A binder for this site on the bacterial Tat (twin-arginine translocation) pathway signal sequence protein has to cover nonpolar side chains on strands and loops while accommodating the charged groups among them. The binder here is a nanobody, with both chains numbered sequentially. All structures and outcomes are computed, and none comes from a binding measurement.

Target: MSLPSQTPVSPETPTLPRRLLLRMAAAAGSVTAAVLAGCGFSGRPAARSEADMAFRRVAARHLYNRYNNRIYRGMLPPMLYAVGTLEVNLAANGQVRSVRWMRGPTHVPEVMREIETMVRSAAPFPSPGGRGGRYVDTWLWDRSGRFQLDSLTEGQLRA

Starting nanobody: EVQLLESGGGLVQPGGSLRLSCAASGRTFSIRFMAWFRQAPGKERELVSEIILNRLVAYADSVKGRFTISRDNSKNTLYLQMNSLKPEDTAVYYCNAMRLLSDDLYDYWGQGTLVTVSS

Backbone model:
């Protein structure tokens, strides 16, 4: 019975020279994992949530400043022409990596295209920091072609 | 979580009317957006109507003037009044609610209610 399916691969040689670094890397790996967890995921949900909400308002105000003549002033009419929720993926330098409709007004594809163009043409955005970030907002689009952003409408919708 | 239950579908003749209801239960306090979608056989699901903040409404062009969306917050219930129904309105109608918390959008869907418009 010779079924020696354990043909040994010979990975013998590569790991030796960096034994000290590998032991430090194991401890550094723990430190690296702790740093990643500490920086990215153990950031308190409330603190991260406040920072994310603050950036949403910054990004939305950037759009309002860029398209000031396109803002619908005051209380929107009850019937909107289009409503859509758009995710903008931003690089750390504020360039637009991608846009994705989480919910698009597909019955008016021309409005979708116009909003996408407006967002891309507003690049660079203020920096979201880190490795980049997401900006999610809902566009409330009037028939006039003027709009409001949901993140900034709270005071504008109520007298 | 949020649970949505549609009712009111059925068979109706062209020109007829139906009223769909969607009862919402669970953690409903932060729902900002509710909507009706429909999916006809062999077609992609499409938005029919939506309501935001109980005030702002939007309609697909194909239903504008015939359908009316409304919401009763005291009952956590969304309605769709469908008048002047046409065979092309035949579809499964789905209730949708969206909750935007922090940096995430949460979508909730009902199981759907069938509307058949046929002579």
């Amino acid at each position: 019975m010779s079924l020696p399916s354990q043909t040994p691969v010979s990975p013998e040689t590569p790991t030796l020279p960096r034994r000290l670094l590998l032991r430090m890397a194991a401890a550094a790996g723990s430190v690296t994992a702790a740093v990643l967890a500490g920086c990215g995921f153990s950031g308190r949900p409330a603190a991260r949530s406040e920072a994310d909400m603050a950036f949403r308002r910054v990004a939305a105000r950037h759009l309002y400043n860029r398209y000031n003549n396109r803002i619908y002033r005051g209380m929107l009419p009850p019937m909107l022409y289009a409503v859509g929720t758009l995710e903008v993926n931003l690089a750390a330098n504020g360039q637009v990596r991608s846009v994705r409709w989480m919910r698009g007004p597909t019955h008016v594809p021309e409005v979708m295209r116009e909003i996408e163009t407006m967002v891309r043409s507003a690049a660079p955005f203020p920096s979201p920091g880190g490795r980049g970030g997401r900006y999610v907002d809902t566009w409330l689009w009037d028939r006039s072609g003027r709009f409001q952003l949901d993140s900034l409408t709270e005071g504008q919708l109520r007298a | 979580e949020v649970q949505l239950l549609e009712s009111g579908g059925g068979l109706v003749q062209p020109g007829g009317s139906l009223r769909l209801s969607c009862a919402a239960s669970g953690r409903t306090f932060s729902i900002r957006f509710m909507a009706w979608f429909r999916q006809a056989p062999g077609k992609e699901r499409e938005l029919v109507s939506e309501i935001i903040l109980n005030r702002l409404v939007a309609y697909a062009d194909s239903v504008k003037g015939r359908f009316t969306i409304s919401r009763d917050n005291s009952k956590n219930t969304l309605y769709l009044q469908m008048n002047s129904l046409k065979p092309e309105d035949t579809a499964v109608y789905y209730c949708n609610a969206m909750r935007l918390l922090s940096d995430d959008l949460y979508d909730y869907w009902g199981q759907g209610t069938l509307v058949t418009v046929s002579s």

Each design is compared with its parent, the best design up to that point. The first is A58V+D103G. In CDR2, Ala58 grazes target Leu80 and Val83; in CDR3, Asp103 lies near target Asp52 and makes a backbone hydrogen bond to target Arg134. Once both mutations are introduced, the binder is predicted to bind far more tightly, and this design becomes the parent. Val58 packs against target Leu80, Ala82, Val83 and His107, while Gly103 keeps the backbone bond. Fuller packing and relief of charge repulsion may each contribute.

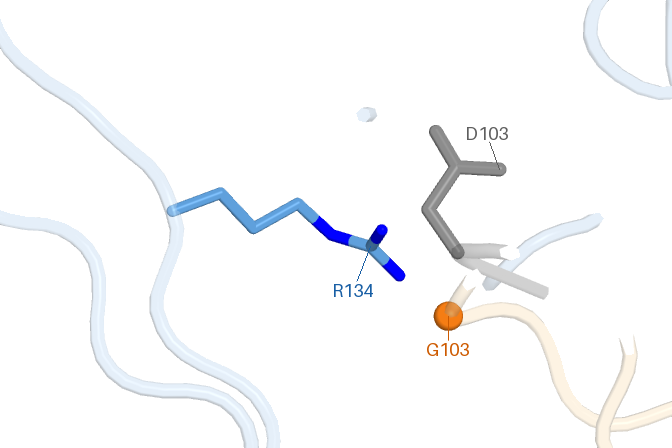
D103G near target Arg134, with the old binder laid onto the new pose, the old side chain gray, the new orange and target residues blue. Dashes in these pictures mark polar contacts in a single prediction; the discussion ignores those that don't recur across predictions.

F33Y adds a hydroxyl to a CDR1 ring resting on target Val83 and Arg103. With it present, the binder's predicted hold stays about the same, and the parent is kept. Tyr33 hydrogen-bonds to target Thr138 and Asp150 but leaves its former partners, apparently an even trade.

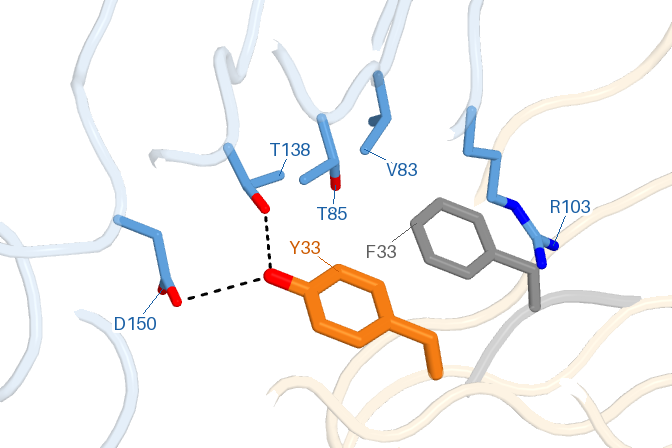
F33Y with target Val83, Arg103, Thr138 and Asp150.

L56A+Y59I alters two CDR2 residues: Leu56 lies against target Leu76, Pro78, Leu80 and Leu157, and Tyr59 against target Met79. The pair severely compromises predicted affinity and is dropped. No reliable pose emerges. Lost nonpolar surface is a plausible cause, though neither mutation is isolated.

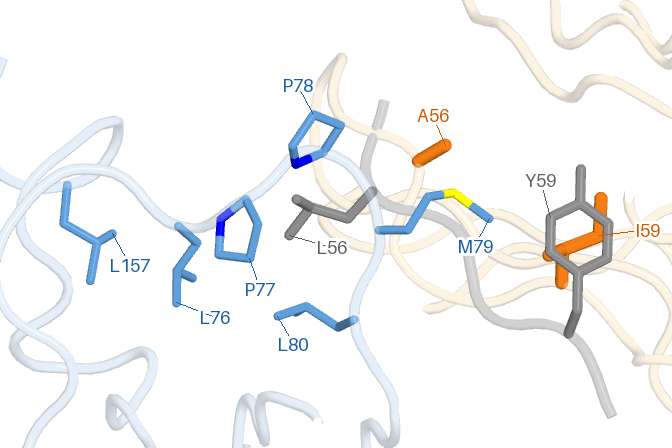
L56A+Y59I with target Leu76, Pro78, Met79, Leu80 and Leu157.

V58T+Y108V puts a hydroxyl into the nonpolar contact made by Val58 and shrinks Tyr108, a CDR3 residue with no stable partner. When these are applied, binding should weaken sharply, so the parent stands. Thr58 retains target Leu80 and Val83 but loses Ala82 and His107. Polarity probably suits this patch poorly, although Y108V may also matter.

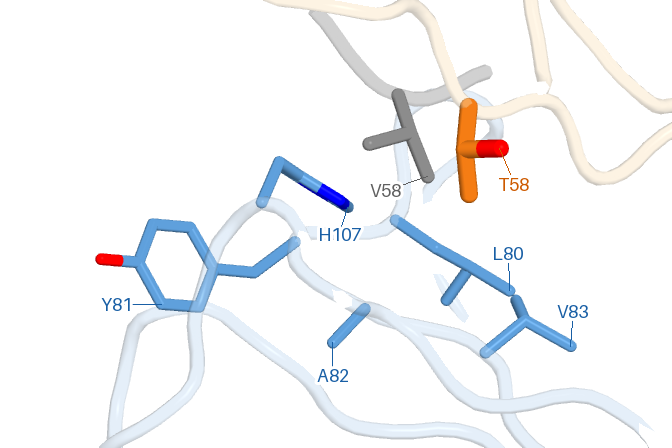
V58T with target Leu80, Ala82, Val83 and His107.

L100I changes the branching of a CDR3 residue that has no lasting target contact. The computed outcome is flat for binding, and leucine stays. Ile100 only brushes target Thr85 and Thr138, presumably too lightly to matter.

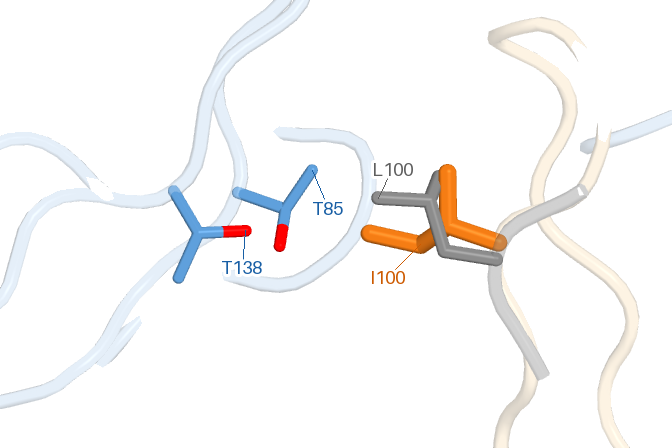
L100I near target Thr85 and Thr138, with the old binder laid onto the new pose.

L53K+V57T returns to CDR2, where Leu53 contacts target Leu157, and Val57 packs on target Met79 while pairing its backbone with target Pro78 and Leu80. Predicted binding surpasses that of the parent, and both mutations are carried forward. Thr57 preserves the pairing and adds a hydrogen bond to the Pro78 backbone, whereas Lys53 merely skims target Arg158. The added bond may help, but the two effects cannot be separated.

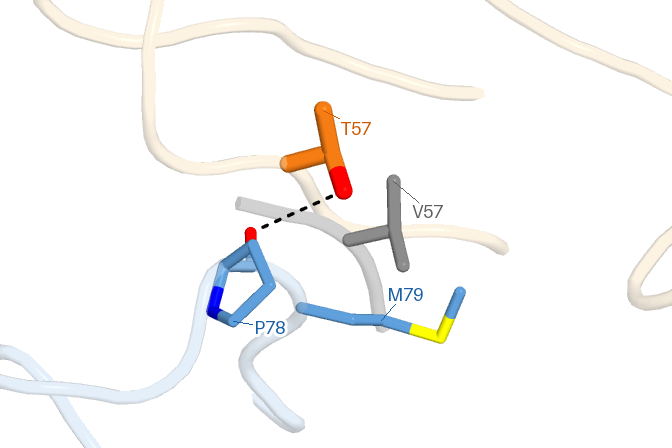
V57T with target Pro78 and Met79.

L56Y places an aromatic ring where leucine meets target Leu76, Pro78 and Leu80. Once it is introduced, the nanobody becomes a tighter binder in the model, and this design is the new parent. Tyr56 contacts target Leu76, Leu80 and Leu140, and in the shifted pose Lys53 forms a salt bridge with target Asp150. The gain could come from the ring's reach or from that repositioning.

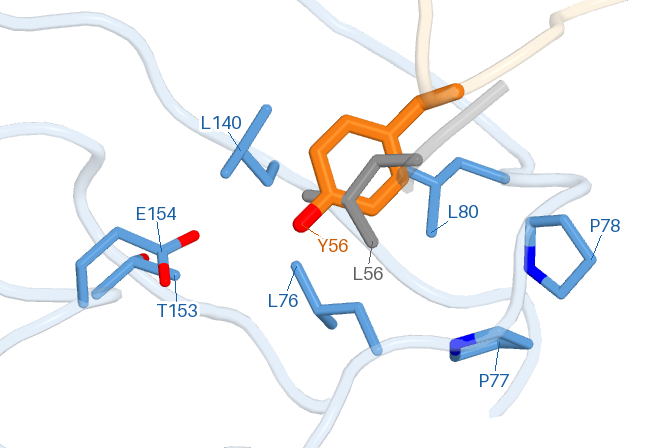
L56Y with target Leu76, Pro78, Leu80 and Leu140.

E50R+Y106G reverses the charge of CDR2 Glu50, which forms a salt bridge with target Arg103, and removes the ring of CDR3 Tyr106, which has no consistent contact. With both present, the binder's hold is expected to loosen greatly, and neither is kept. The model finds no dependable pose. Arginine facing arginine is likely repulsive, and glycine may also destabilize the loop.

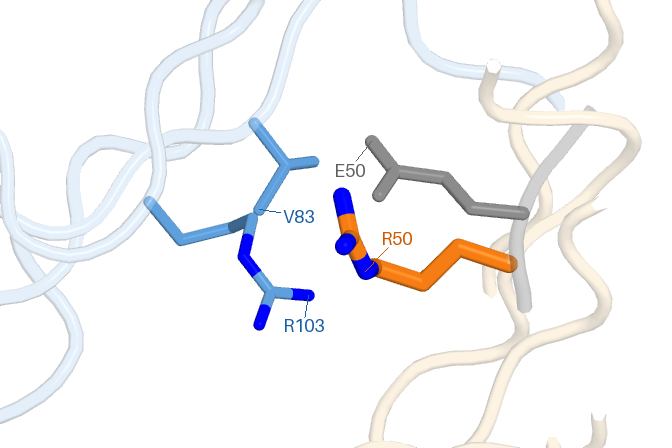
E50R with target Val83 and Arg103.

The next design is F29G+F33Y+Y56G+M98A. Phe29 in CDR1 has no steady partner, Phe33 rests on target Val83 and Arg103, Tyr56 covers the target leucines, and Met98 in CDR3 lies against target Arg103. The combination boosts predicted affinity and becomes the parent. Tyr33 keeps the ring's packing and hydrogen-bonds to target Thr85, while Gly56 and Ala98 make only slight contact. Binder Arg55 now packs on target Leu140, replaces Lys53 in the bridge to target Asp150, and makes a backbone hydrogen bond to target Gln156. Smaller side chains may permit this reseating, but no single mutation can be credited.

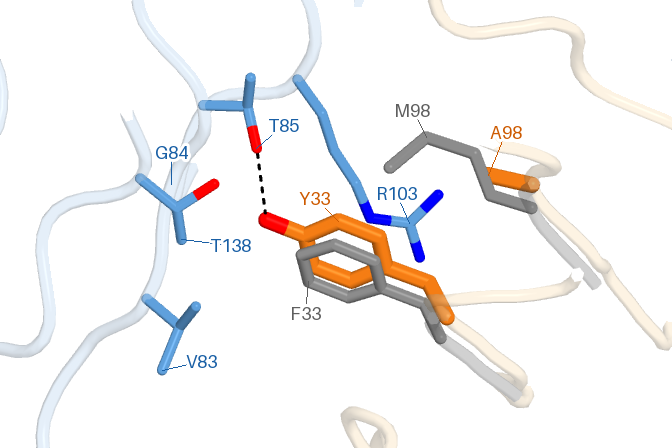
F33Y and M98A with target Val83, Thr85 and Arg103.

R32N removes the CDR1 charge that pairs with target Asp150. When it is applied, binding should weaken markedly, so arginine is retained. Asn32 finds no stable partner and the nanobody adopts a different pose, suggesting that this salt bridge helps fix its orientation.

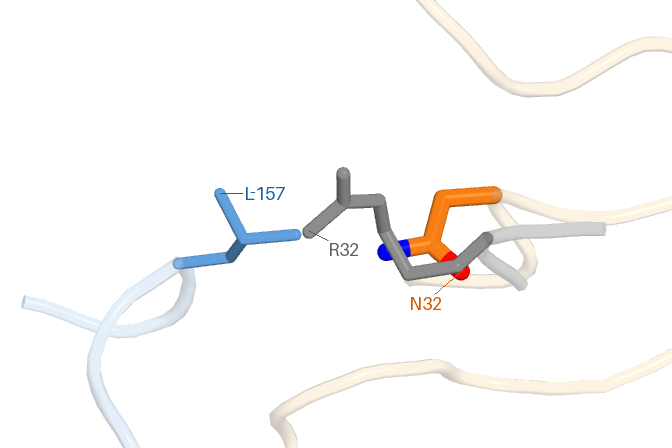
R32N near target Leu157, with the old binder laid onto the new pose.

V58A restores the original alanine where valine packs against target Leu80, Val83 and His107. The computed outcome is strongly negative for binding, and valine stays. No convincing pose remains, probably because a methyl group cannot fill the space. This isolated reversal supports a role for Val58 in the first design's gain.

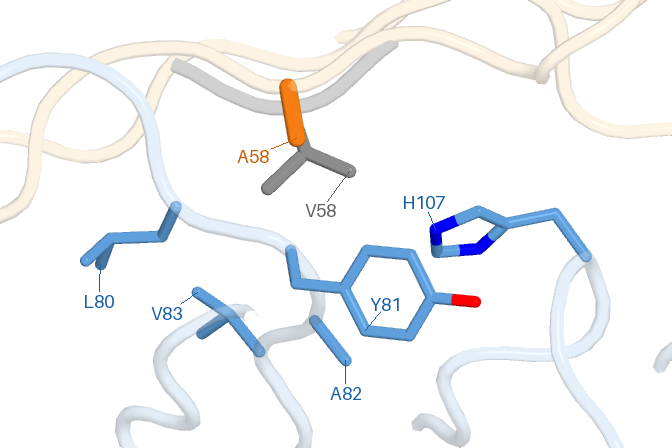
V58A laid onto the parent's pose, with target Leu80, Ala82, Val83 and His107.

I52L reshapes a CDR2 side chain that sits on target Val83. Predicted binding resembles that of the parent, which is kept. Leu52 lightly touches target Thr138 and Leu140 instead. Elsewhere, binder Asp104 gains a salt bridge with target Arg100 and Arg55 loses its bond to target Gln156, changes that may offset one another.

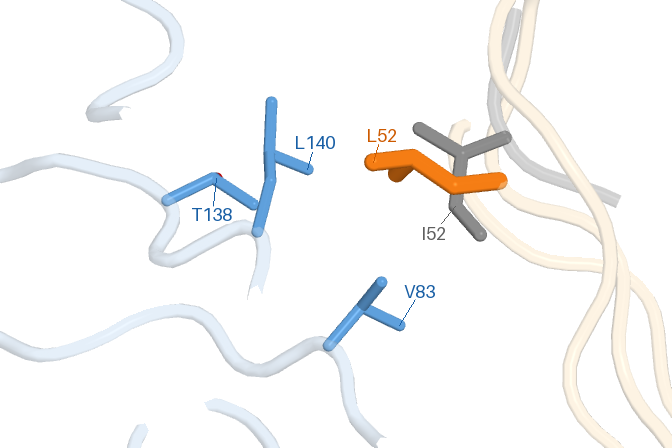
I52L with target Val83, Thr138 and Leu140.

A98G deletes a methyl group that just reaches target Arg103. Once it is introduced, the nanobody becomes a much weaker binder by prediction, and the mutation is discarded. There is no reliable pose. So slight a contact hardly explains the loss; added flexibility at the base of CDR3 might.

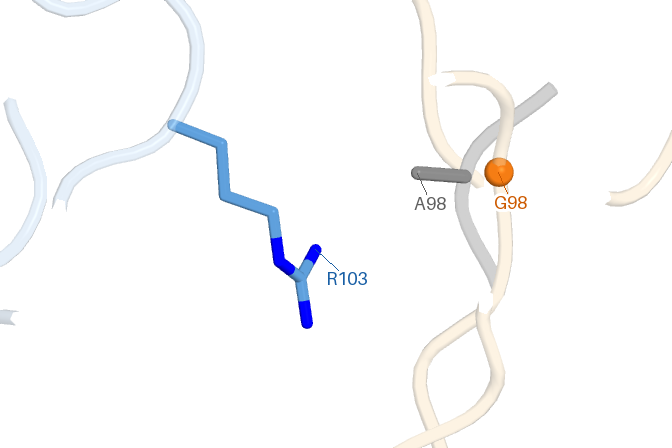
A98G laid onto the parent's pose, with target Arg103.

Y33F+G103D reverts Tyr33, which hydrogen-bonds to target Thr85, and Gly103, whose backbone bonds to target Arg134. With both present, the predicted hold is about unchanged, and the parent remains. Phe33 keeps only its packing on target Arg103, while binder Asp103 retains the backbone bond, pairs with target Arg56 and contacts target Val136. These effects may cancel, and aspartate is evidently tolerated in this setting.

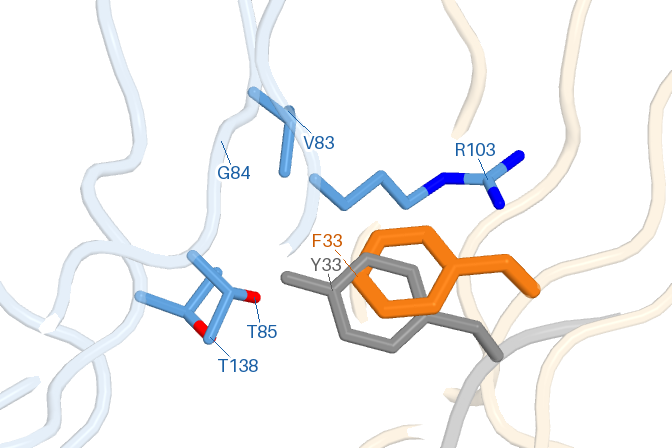
Y33F with target Val83, Thr85 and Arg103.

R32S+R55P+G56S+T57P replaces both arginines that engage target Asp150, the lightly contacting Gly56, and Thr57, which pairs with the backbone of target Pro78 and Leu80. The set drastically reduces predicted affinity and is dropped. No credible pose is found. Lost salt bridges and the inability of proline to donate a backbone hydrogen bond are both likely contributors.

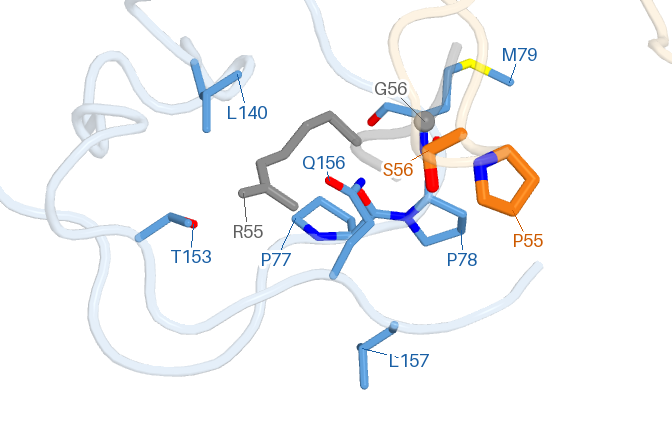
R55P and G56S laid onto the parent's pose, with target Pro78, Leu140, Gln156 and Leu157.

Y33D+N54T+R55N+G103Y alters the ring over target Val83 and Arg103, an asparagine grazing target Gln156, an arginine bridging to target Asp150, and the glycine beside target Arg134. When it is applied, binding should fall steeply, leaving the parent in place. The pose is again uncertain. Losing the ring and the positive charge could account for this, but individual effects are unresolved.

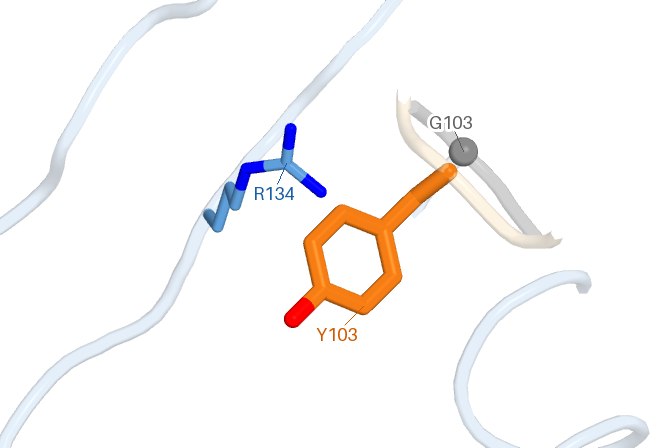
G103Y laid onto the parent's pose, with target Arg134.

In E50S+I52W+G103A+L105E, the original residues contact target Arg103, Val83, Arg134, and Thr85 with Met102, respectively. The computed outcome is heavily negative for binding, and the design is set aside. Trp52 spreads across target Val83, Thr138, Leu140 and Asp150, but Ser50 loses the salt bridge, Ala103 the backbone bond, and Glu105 the Thr85 contact. Tyr33 also leaves target Val83 and Thr85. The tryptophan's broader coverage apparently cannot make up for these losses.

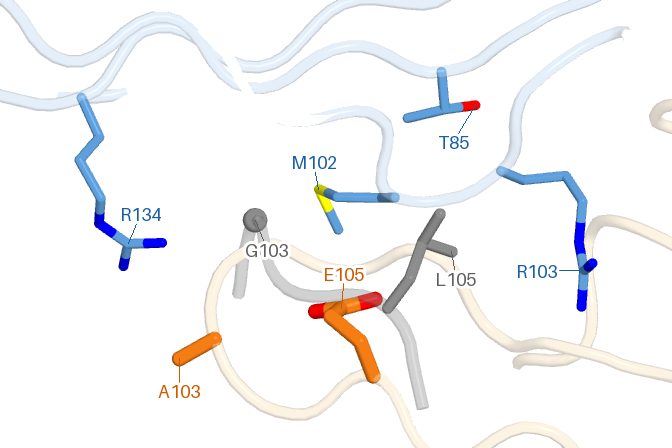
L105E and G103A with target Thr85, Met102, Arg103 and Arg134.

The best design overall carries F29G+F33Y+L53K+L56G+V57T+A58V+M98A+D103G. It has a confidently modelled interface and is predicted to bind far better than the starting nanobody.

Final nanobody: EVQLLESGGGLVQPGGSLRLSCAASGRTGSIRYMAWFRQAPGKERELVSEIIKNRGTVYADSVKGRFTISRDNSKNTLYLQMNSLKPEDTAVYYCNAARLLSGDLYDYWGQGTLVTVSS

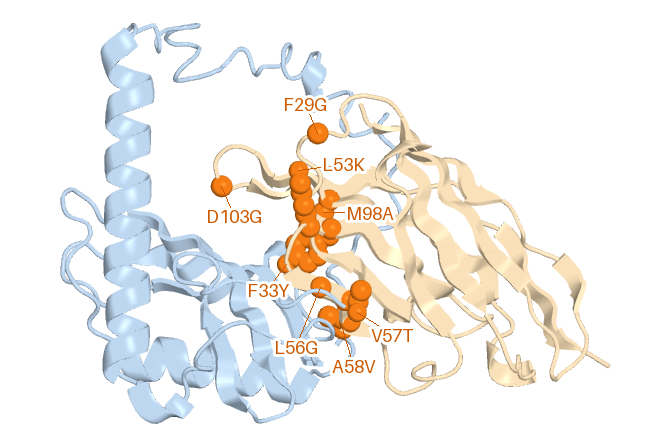
The final complex, with the target pale blue, the binder pale orange and side chains that differ from the start as orange spheres.

The predictions favor a binder that combines close nonpolar packing with complementary charges. The clearest single-residue evidence supports valine at binder position 58, against target Leu80, Val83 and His107; arginine at 32, opposite target Asp150; and alanine over glycine at 98. In the best model, binder Glu50 and Asp107 pair with target Arg103, binder Asp104 with target Arg134, and binder Arg55 with target Asp150, while position 57 pairs its backbone with the target loop at Pro78 and Leu80. An aromatic ring at 33 and aliphatic side chains at 52 and 105 cover the target strands. There is some latitude at 100 and 103, and the preferred size at 56 seems to depend on its neighbors. The predictions disfavor shrinking 58 or removing the charge at 32 and, on the weaker evidence of combined mutations, polarity at 58, loss of the acid at 50, and proline at 55 or 57.